# Side-chain replacements in a minibinder for a stress-response A/B barrel protein

The starting design is an 85-residue helical minibinder. Its target is a stress-response A/B barrel domain-containing protein from a Phycisphaeraceae bacterium, possibly just one domain of it.

Target sequence: MSRSRIMEQVYAFYRLKDGADRDAFLTHMERVDAPAMRTQPGVERFNVYLVEDVPLGQFTYDVVEDIVVDRFETWDRICKAPEHQTYVAQWKQFADADSLVFVRTRGAGS

Starting binder: MSREEAIKKAKEIVEKAYKKAEKTDDKEEAFNLVFGPILEVAMLLEKNGLTEEADRVFARMREFAKSGGSPESYKAAIEEIRSFR

Predicted structure:
Amino acid sequence: MSRSRIMEQVYAFYRLKDGADRDAFLTHMERVDAPAMRTQPGVERFNVYLVEDVPLGQFTYDVVEDIVVDRFETWDRICKAPEHQTYVAQWKQFADADSLVFVRTRGAGS
Amino acid sequence: MSREEAIKKAKEIVEKAYKKAEKTDDKEEAFNLVFGPILEVAMLLEKNGLTEEADRVFARMREFAKSGGSPESYKAAIEEIRSFR
């Protein structure tokens, strides 16, 4: 139980373009994009996961992003910032931008 | 492959891409032509154990990502690759 900090959990889901190089995508996210996101004020965590397999049920996305911010408005502000759009352009080399979904969540223990 | 072979191939990849990028007046198209090849070079170098060289290329990629892929920034990445021995 923590009284000192409330962090907000966002997830991003999206597909990669048909034929996208998945190893190149992960490398770009690991070495370039995610480090930049982690330096943004108010971003506590930014992790990128490639979906390897769906052993139970159906899941149509290729990528899951785990994003923890001090408040939901922080992530909205970052996404709208002009300087963020340069990272979006690079990300679009791999990703189907029209498939992008952001989900704001609340934890079970809250 | 050997260090020498990996560096030679890295230079070939980036020079081919840059030559194509020089043919267009569209800055966005030029960037799109070099972005993938520069990333390919970084991955090739790392896969072949040239981790210092790969790290230098990734550092340049972070700079041009921050700058929006300006011609100056991706040329800096190309110059970095050209400098390898």
């Amino acid at each position: 139980m923590s009284r000192s900090r409330i962090m907000e959990q966002v997830y991003a889901f999206y597909r990669l373009k048909d034929g996208a190089d998945r190893d190149a995508f992960l490398t770009h996210m690991e070495r370039v994009d995610a480090p930049a996101m982690r330096t943004q004020p108010g971003v506590e965590r930014f992790n990128v996961y490639l979906v390897e397999d769906v052993p139970l049920g159906q899941f149509t996305y290729d990528v899951v992003e785990d994003i923890v911010v001090d408040r939901f408005e922080t992530w909205d502000r970052i996404c709208k910032a002009p300087e963020h759009q340069t990272y979006v352009a690079q990300w679009k080399q791999f990703a189907d931008a029209d498939s992008l979904v952001f989900v704001r969540t609340r934890g079970a223990g809250s | 492959m050997s260090r020498e072979e990996a560096i030679k191939k890295a230079k070939e990849i980036v020079e081919k891409a840059y030559k194509k990028a020089e043919k267009t007046d569209d800055k966005e198209e030029a960037f799109n032509l070099v972005f993938g090849p520069i990333l390919e070079v970084a991955m090739l170098l790392e896969k072949n154990g040239l981790t210092e060289e790969a790290d230098r290329v990734f550092a340049r990629m972070r700079e041009f990502a921050k700058s929006g892929g300006s011609p100056e920034s991706y040329k800096a990445a190309i110059e970095e690759i050209r400098s390898f021995r």

The binder lays its second and third helices against helices of the target. Its F35, L39, M43, F58 and M61 supply nonpolar contacts, while E46 and D55 form salt bridges with target R31. Binder R62 hydrogen-bonds to that arginine's backbone, and A65 sits beside target T86, Y87 and Q90.

All structures and binding changes here are computed, with no measurement to confirm them. Each candidate is compared with the parent sequence, the best design up to that point, and replacements always refer to the binder.

## 1. R62W and F64Y

Q: Do R62W and F64Y make the binder stick better to the target?

A: No, predicted binding is far worse. Tryptophan reaches target P35, A36, T39 and Y87 but gives up arginine's hydrogen bond to the target R31 backbone, which may outweigh the new contacts. Y64 only grazes target Q90. The parent sequence stays.

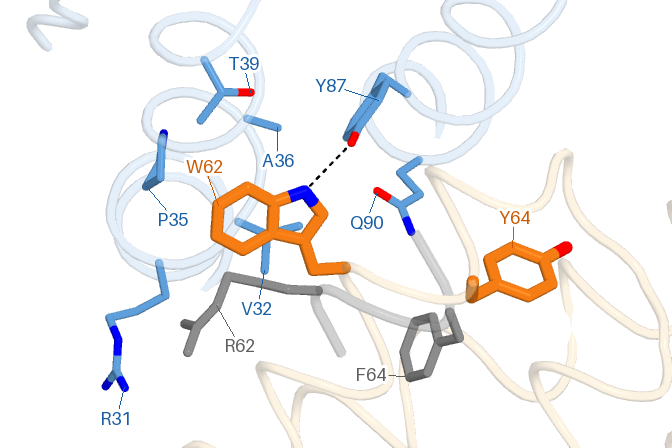
R62W and F64Y near target R31, P35, Y87 and Q90, with old side chains gray, new ones orange and target residues blue. Throughout, dashed lines are the polar contacts of just the one model drawn; the text follows the consensus of the predictions, so the two can differ.

## 2. F58Y and R62A

Q: Does the candidate with F58Y and R62A bind more tightly than the parent sequence?

A: No, it is predicted to bind much less tightly. Y58 keeps phenylalanine's contacts with target T27 and R31. Alanine at 62 cannot reach the target R31 backbone and hardly meets V32, a plausible cause, though the added hydroxyl at 58 could also contribute.

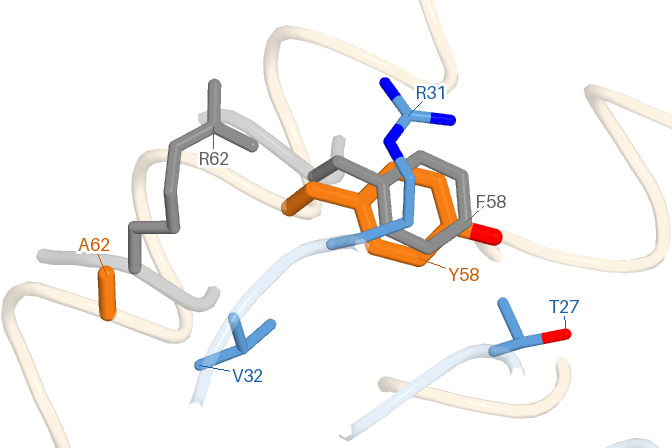
F58Y and R62A beside target T27, R31 and V32.

## 3. A65L and G68N

Q: Does binding get worse or better with A65L and G68N?

A: Better, most likely, according to the prediction. Leucine loses alanine's backbone hydrogen bonds but spreads across target V32, D33, T86 and Y87, apparently filling spare room. In the loop, N68 touches target E83 and makes a backbone hydrogen bond to T86. Binder N32 switches its hydrogen bond from target Q93 to Q90. Both replacements enter the parent sequence.

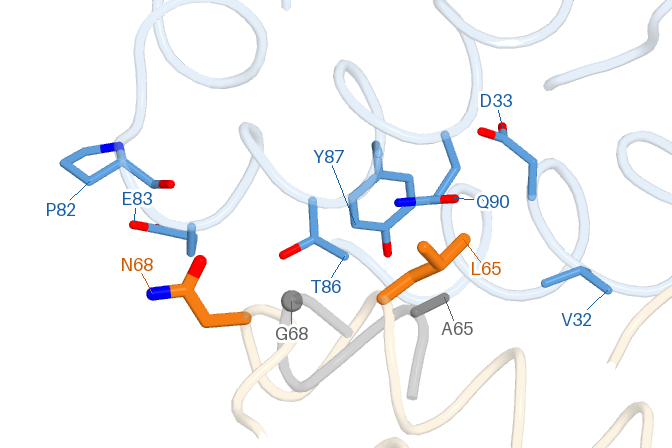
A65L and G68N among target V32, D33, E83, T86 and Y87.

## 4. M61W and F64S

Q: How does the candidate with M61W and F64S compare with the parent sequence in affinity?

A: Its predicted affinity falls far short, and it cannot be placed reliably on the target. M61 normally rests against target V32, where tryptophan may be too bulky. F64 scarcely touches the target, but serine there could weaken the binder's own helix.

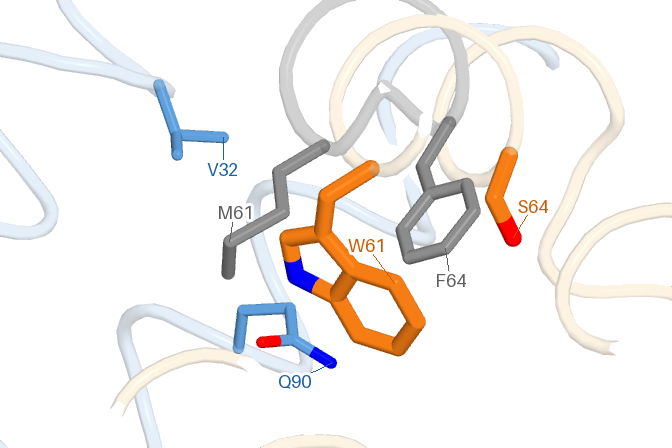
M61W and F64S with target V32 and Q90.

## 5. N68G and S73A

Q: Would you expect N68G and S73A to help the binder engage the target?

A: Yes, they are predicted to help. The restored glycine gives up contact with target E83 but keeps the backbone hydrogen bond to T86. Position 73, in the fourth helix, makes no lasting target contact with either residue. The contacts do not explain the gain, though alanine generally favors helices. Both replacements carry forward.

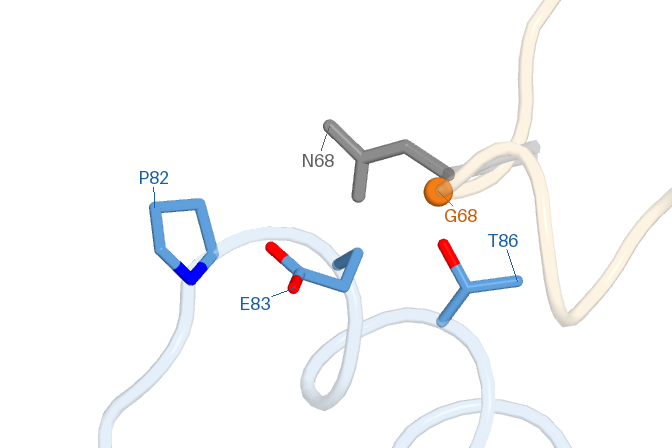
N68G near target P82, E83 and T86.

## 6. R62Q and K66R

Q: Do R62Q and K66R improve the binder's hold on the target?

A: No, predicted binding stays roughly where it was. Glutamine preserves the hydrogen bond to the target R31 backbone and the contacts with V32 and P35, suggesting that position 62 can do without a positive charge. R66 meets target A36 as lysine does. The parent sequence is unchanged.

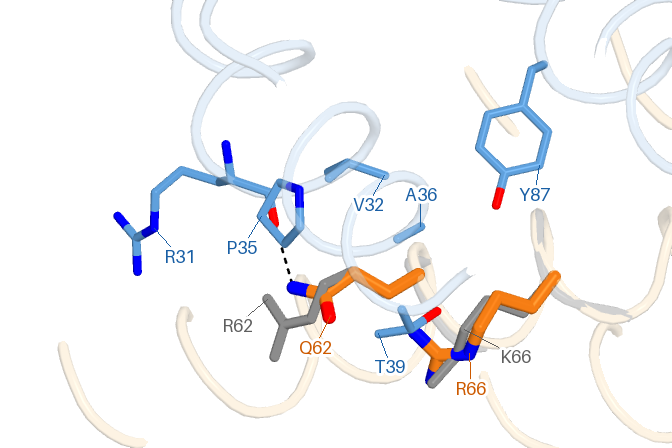
R62Q and K66R alongside target R31, V32, P35 and A36.

## 7. E46I and L65D

Q: Does the candidate with E46I and L65D bind more tightly than the parent sequence?

A: No, far less tightly in the prediction, with no dependable binding geometry. Isoleucine cannot form glutamate's salt bridge to target R31. Aspartate puts a negative charge where leucine lies against target V32 and the acidic D33. Either could be damaging.

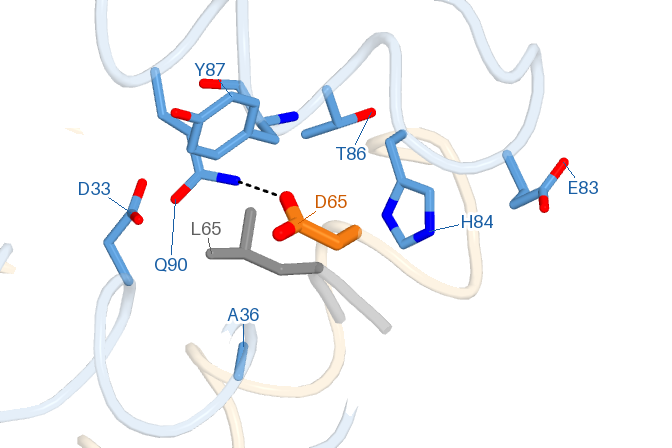
L65D with target D33, T86 and Y87.

## 8. M61W and L65T

Q: Is binding worse or better with M61W and L65T?

A: Most likely much worse, and the computed placement is uncertain. Both M61 and L65 contact target V32 in the parent sequence. Tryptophan may crowd that spot, while the shorter, more polar threonine probably covers less of it.

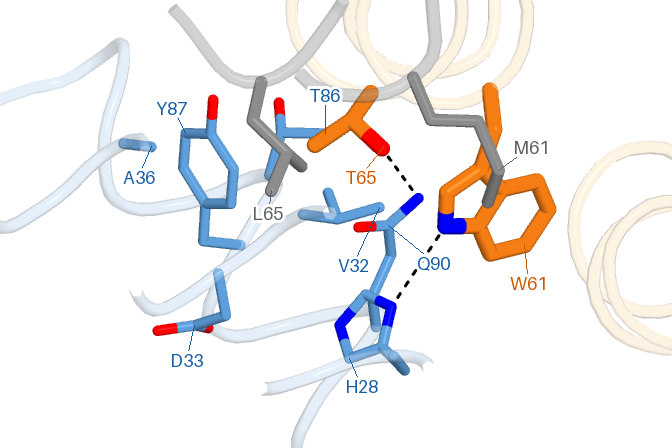
L65T and M61W around target V32, D33 and Y87.

## 9. F35W and L65P

Q: How does affinity with F35W and L65P compare with that of the parent sequence?

A: It is predicted to fall short. W35 trades target H28 for Q93 and F94. P65 keeps target T86 and Y87 and adds E83, but loses V32 and D33. Proline can distort a helix, which might explain why binder G68 also loses its hydrogen bond to target T86.

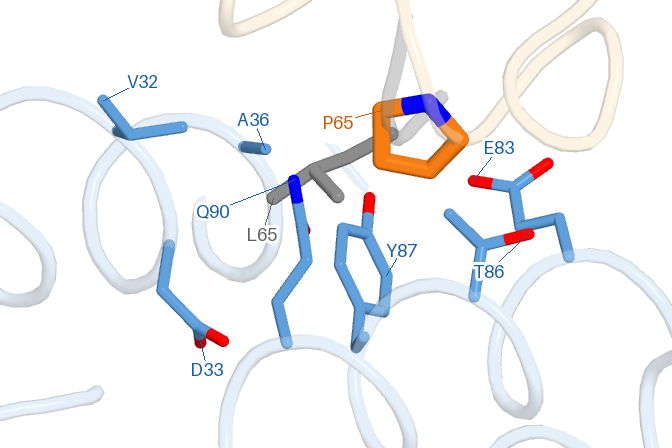
L65P near target V32, E83, T86 and Y87.

## 10. F64M and K66L

Q: Should F64M and K66L help the binder engage the target?

A: Yes, the prediction says they should. L66 contacts target A36 as lysine does, and an uncharged side chain may suit that methyl group better. Yet M64 touches target T86 less than phenylalanine does, and binder G69 loses a backbone hydrogen bond to it, so the contacts offer no clear explanation. Both replacements join the parent sequence.

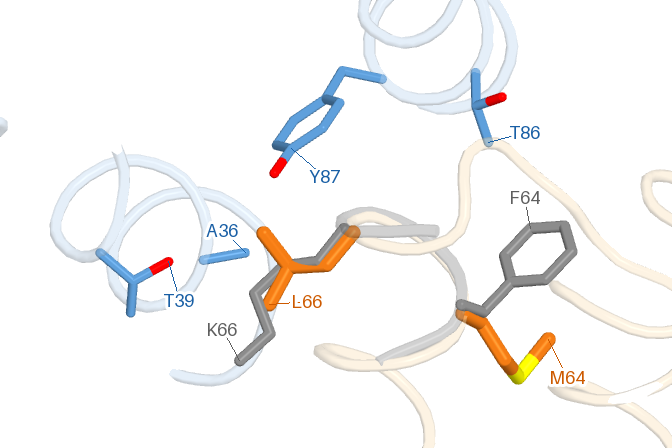
K66L and F64M beside target A36, T39, T86 and Y87.

## 11. N32Q and D55P

Q: Do N32Q and D55P make the binder stick better?

A: No, they make predicted binding much worse. Q32 retains asparagine's hydrogen bond to target Q90. P55 loses aspartate's salt bridge to target R31 and may disturb the third helix, making it the likelier cause.

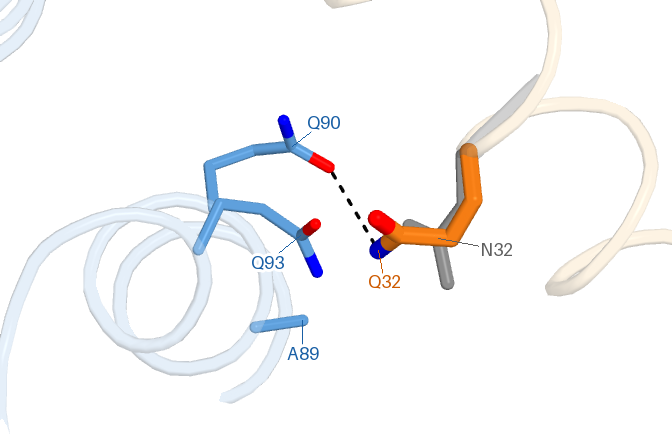
N32Q next to target A89, Q90 and Q93.

## 12. F35H and L65M

Q: Does the candidate with F35H and L65M hold the target more tightly?

A: No, its modelled hold is far weaker. H35 gains a hydrogen bond to target Q90 but loses phenylalanine's contact with H28. M65 exchanges target D33 for Q90. A more polar ring and a more flexible chain may both fit less snugly.

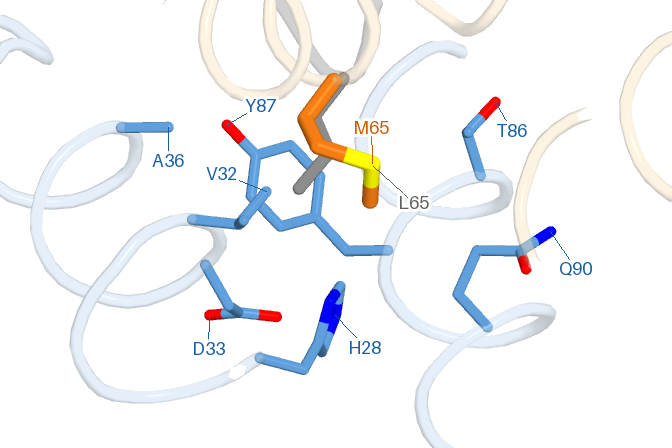
L65M among target V32, D33, T86, Y87 and Q90.

## 13. L39A and E46K

Q: Which way does binding move with L39A and E46K?

A: Most likely sharply downward, as the model finds no trustworthy arrangement for the pair. Alanine removes most of the side chain that meets target H28. Lysine replaces a salt-bridge partner of target R31 with a charge expected to repel it.

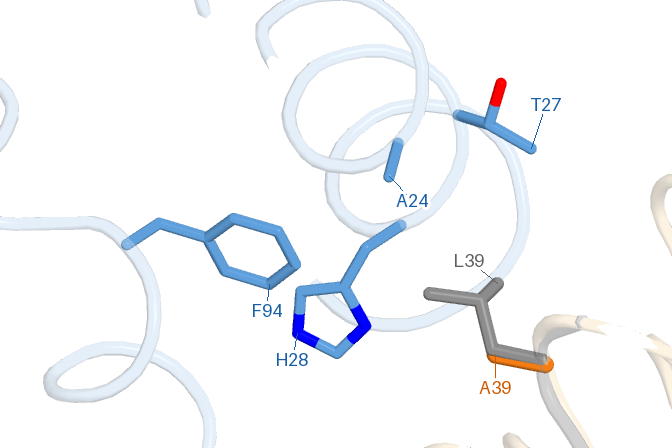
L39A, laid onto the earlier design's pose, near target A24, T27 and H28.

## 14. L65W and G68T

Q: How does the candidate with L65W and G68T compare in affinity?

A: It is predicted to trail the parent sequence. W65 hydrogen-bonds to target D33 and reaches A36 and M37, but leaves V32 and T86. Binder F58 also loses target V32, so the large ring may shift the fit. T68 keeps the backbone hydrogen bond to target T86 and adds contact with E83.

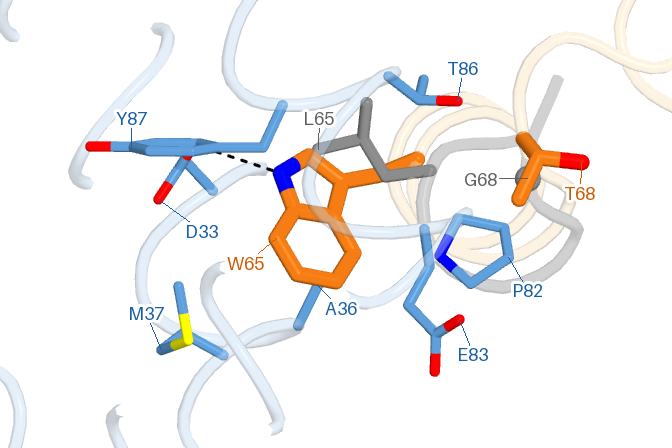
L65W and G68T with target D33, A36, M37, E83 and T86.

## 15. E46I and R62E

Q: Would you expect E46I and R62E to help engagement?

A: No, they are predicted to hinder it severely, leaving the binder's position unresolved. I46 removes a salt bridge to target R31. Glutamate at 62, unlike arginine or glutamine, ordinarily cannot donate a side-chain hydrogen bond to the target backbone.

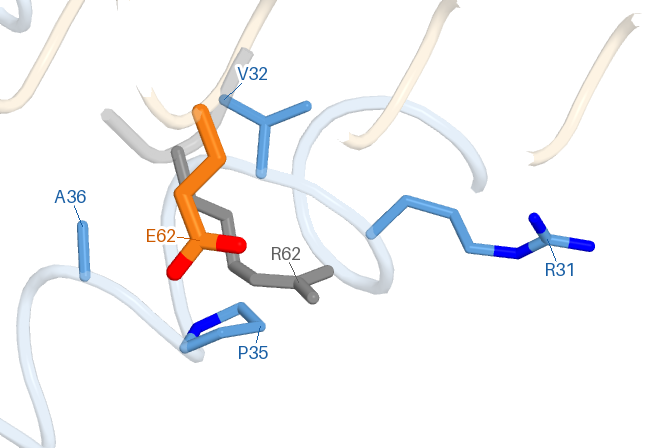
R62E beside target R31, V32, P35 and A36.

## 16. L39I and F58W

Q: Do L39I and F58W improve binding?

A: No, predicted binding is far worse, and no convincing complex emerges. In the parent sequence, L39 meets target H28 and F58 lies across target T27, R31 and V32. Both replacements stay hydrophobic, so earlier branching or a larger ring may spoil the shape match.

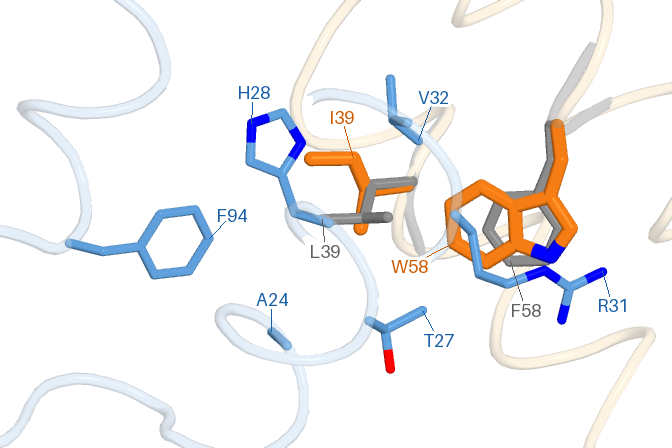
F58W and L39I, laid onto the earlier design's pose, near target T27, H28, R31 and V32.

## 17. E46S and L65F

Q: Does the candidate with E46S and L65F bind more tightly?

A: No, much less tightly by prediction. Serine loses the salt bridge to target R31, and binder R62 now sits close to that like charge. F65 moves toward target A36 and M37 and away from V32 and T86, much as tryptophan does.

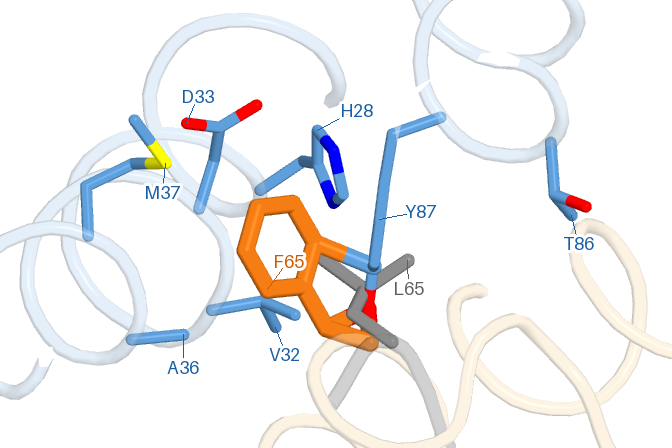
L65F among target V32, D33, A36, M37 and Y87.

## 18. N32R and R62Y

Q: Does binding get worse or better with N32R and R62Y?

A: Much worse, most likely, in the model. R32 only brushes target Q90, losing asparagine's hydrogen bond. Y62 touches target A36 and T39 but loses the bond to the R31 backbone. Binder L65 also slips off target T86.

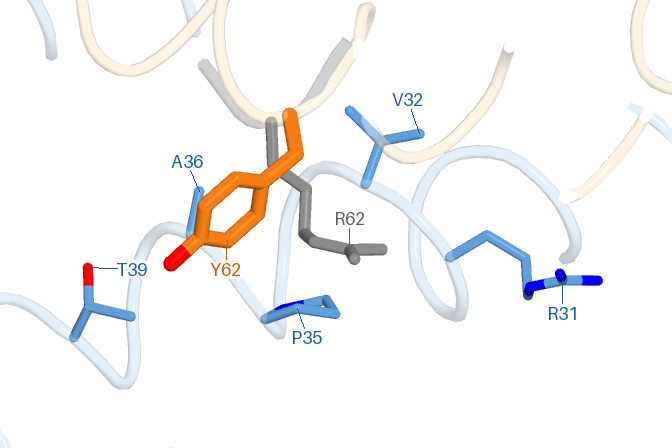
R62Y near target R31, A36 and T39.

## 19. F35Y and E46Q

Q: How does the candidate with F35Y and E46Q compare with the parent sequence in affinity?

A: Its predicted affinity is lower. Y35 keeps phenylalanine's contacts and adds a hydrogen bond to target H28. Q46 still hydrogen-bonds to target R31 but has no charge, which suggests that a neutral bond substitutes poorly for the salt bridge.

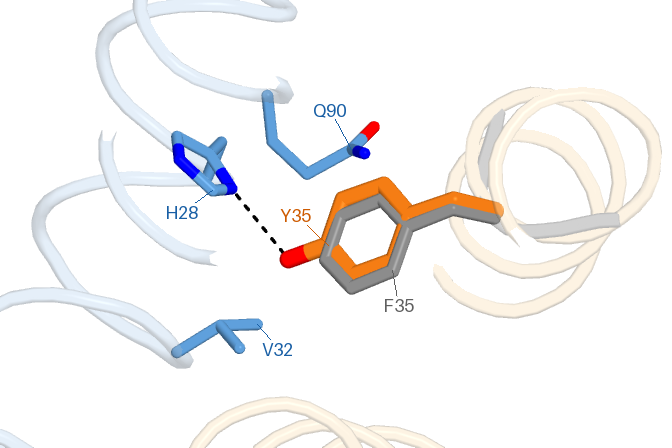
F35Y beside target H28, V32 and Q90.

## What this target wants from a binder

The best design overall is candidate 10, carrying F64M, A65L, K66L and S73A. It is predicted to bind far better than the start, with a confidently modelled interface.

Final binder: MSREEAIKKAKEIVEKAYKKAEKTDDKEEAFNLVFGPILEVAMLLEKNGLTEEADRVFARMREMLLSGGSPEAYKAAIEEIRSFR

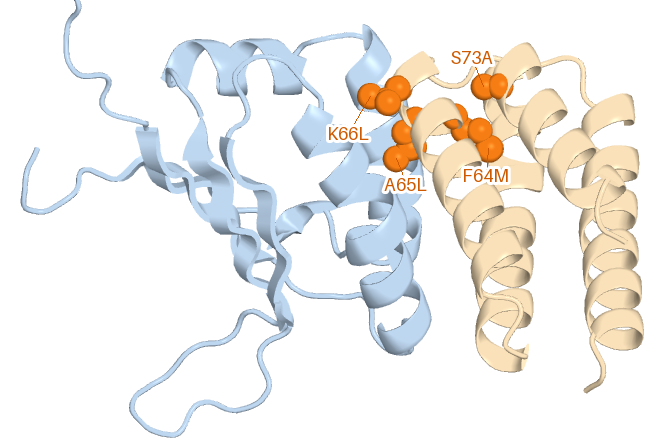
The whole final complex, with the target pale blue, the binder pale orange and side chains that differ from the start as orange spheres.

Because replacements come in pairs, preferences at single positions are inferences. The predictions favor acidic residues at binder positions 46 and 55, facing target R31. They also favor a long hydrogen-bond donor at 62, arginine or glutamine, to reach that residue's backbone.

Around these polar contacts, they favor nonpolar side chains of the right shape. Binder F35 and L39 meet target H28, M43 covers target A24 and T27, and F58 and M61 lie against target V32. Leucine at 65 spans target V32, D33, T86 and Y87, and leucine at 66 suits target A36. At the edge, binder F31 and N32 engage target Q90, while G68 bonds to target T86 through its backbone.

The predictions discourage removing or reversing the charges facing target R31, placing aromatic rings at 62 or 65, enlarging 58 or 61 to tryptophan, and putting proline in the third helix. In these models, added contacts often fail to make up for the ones they displace.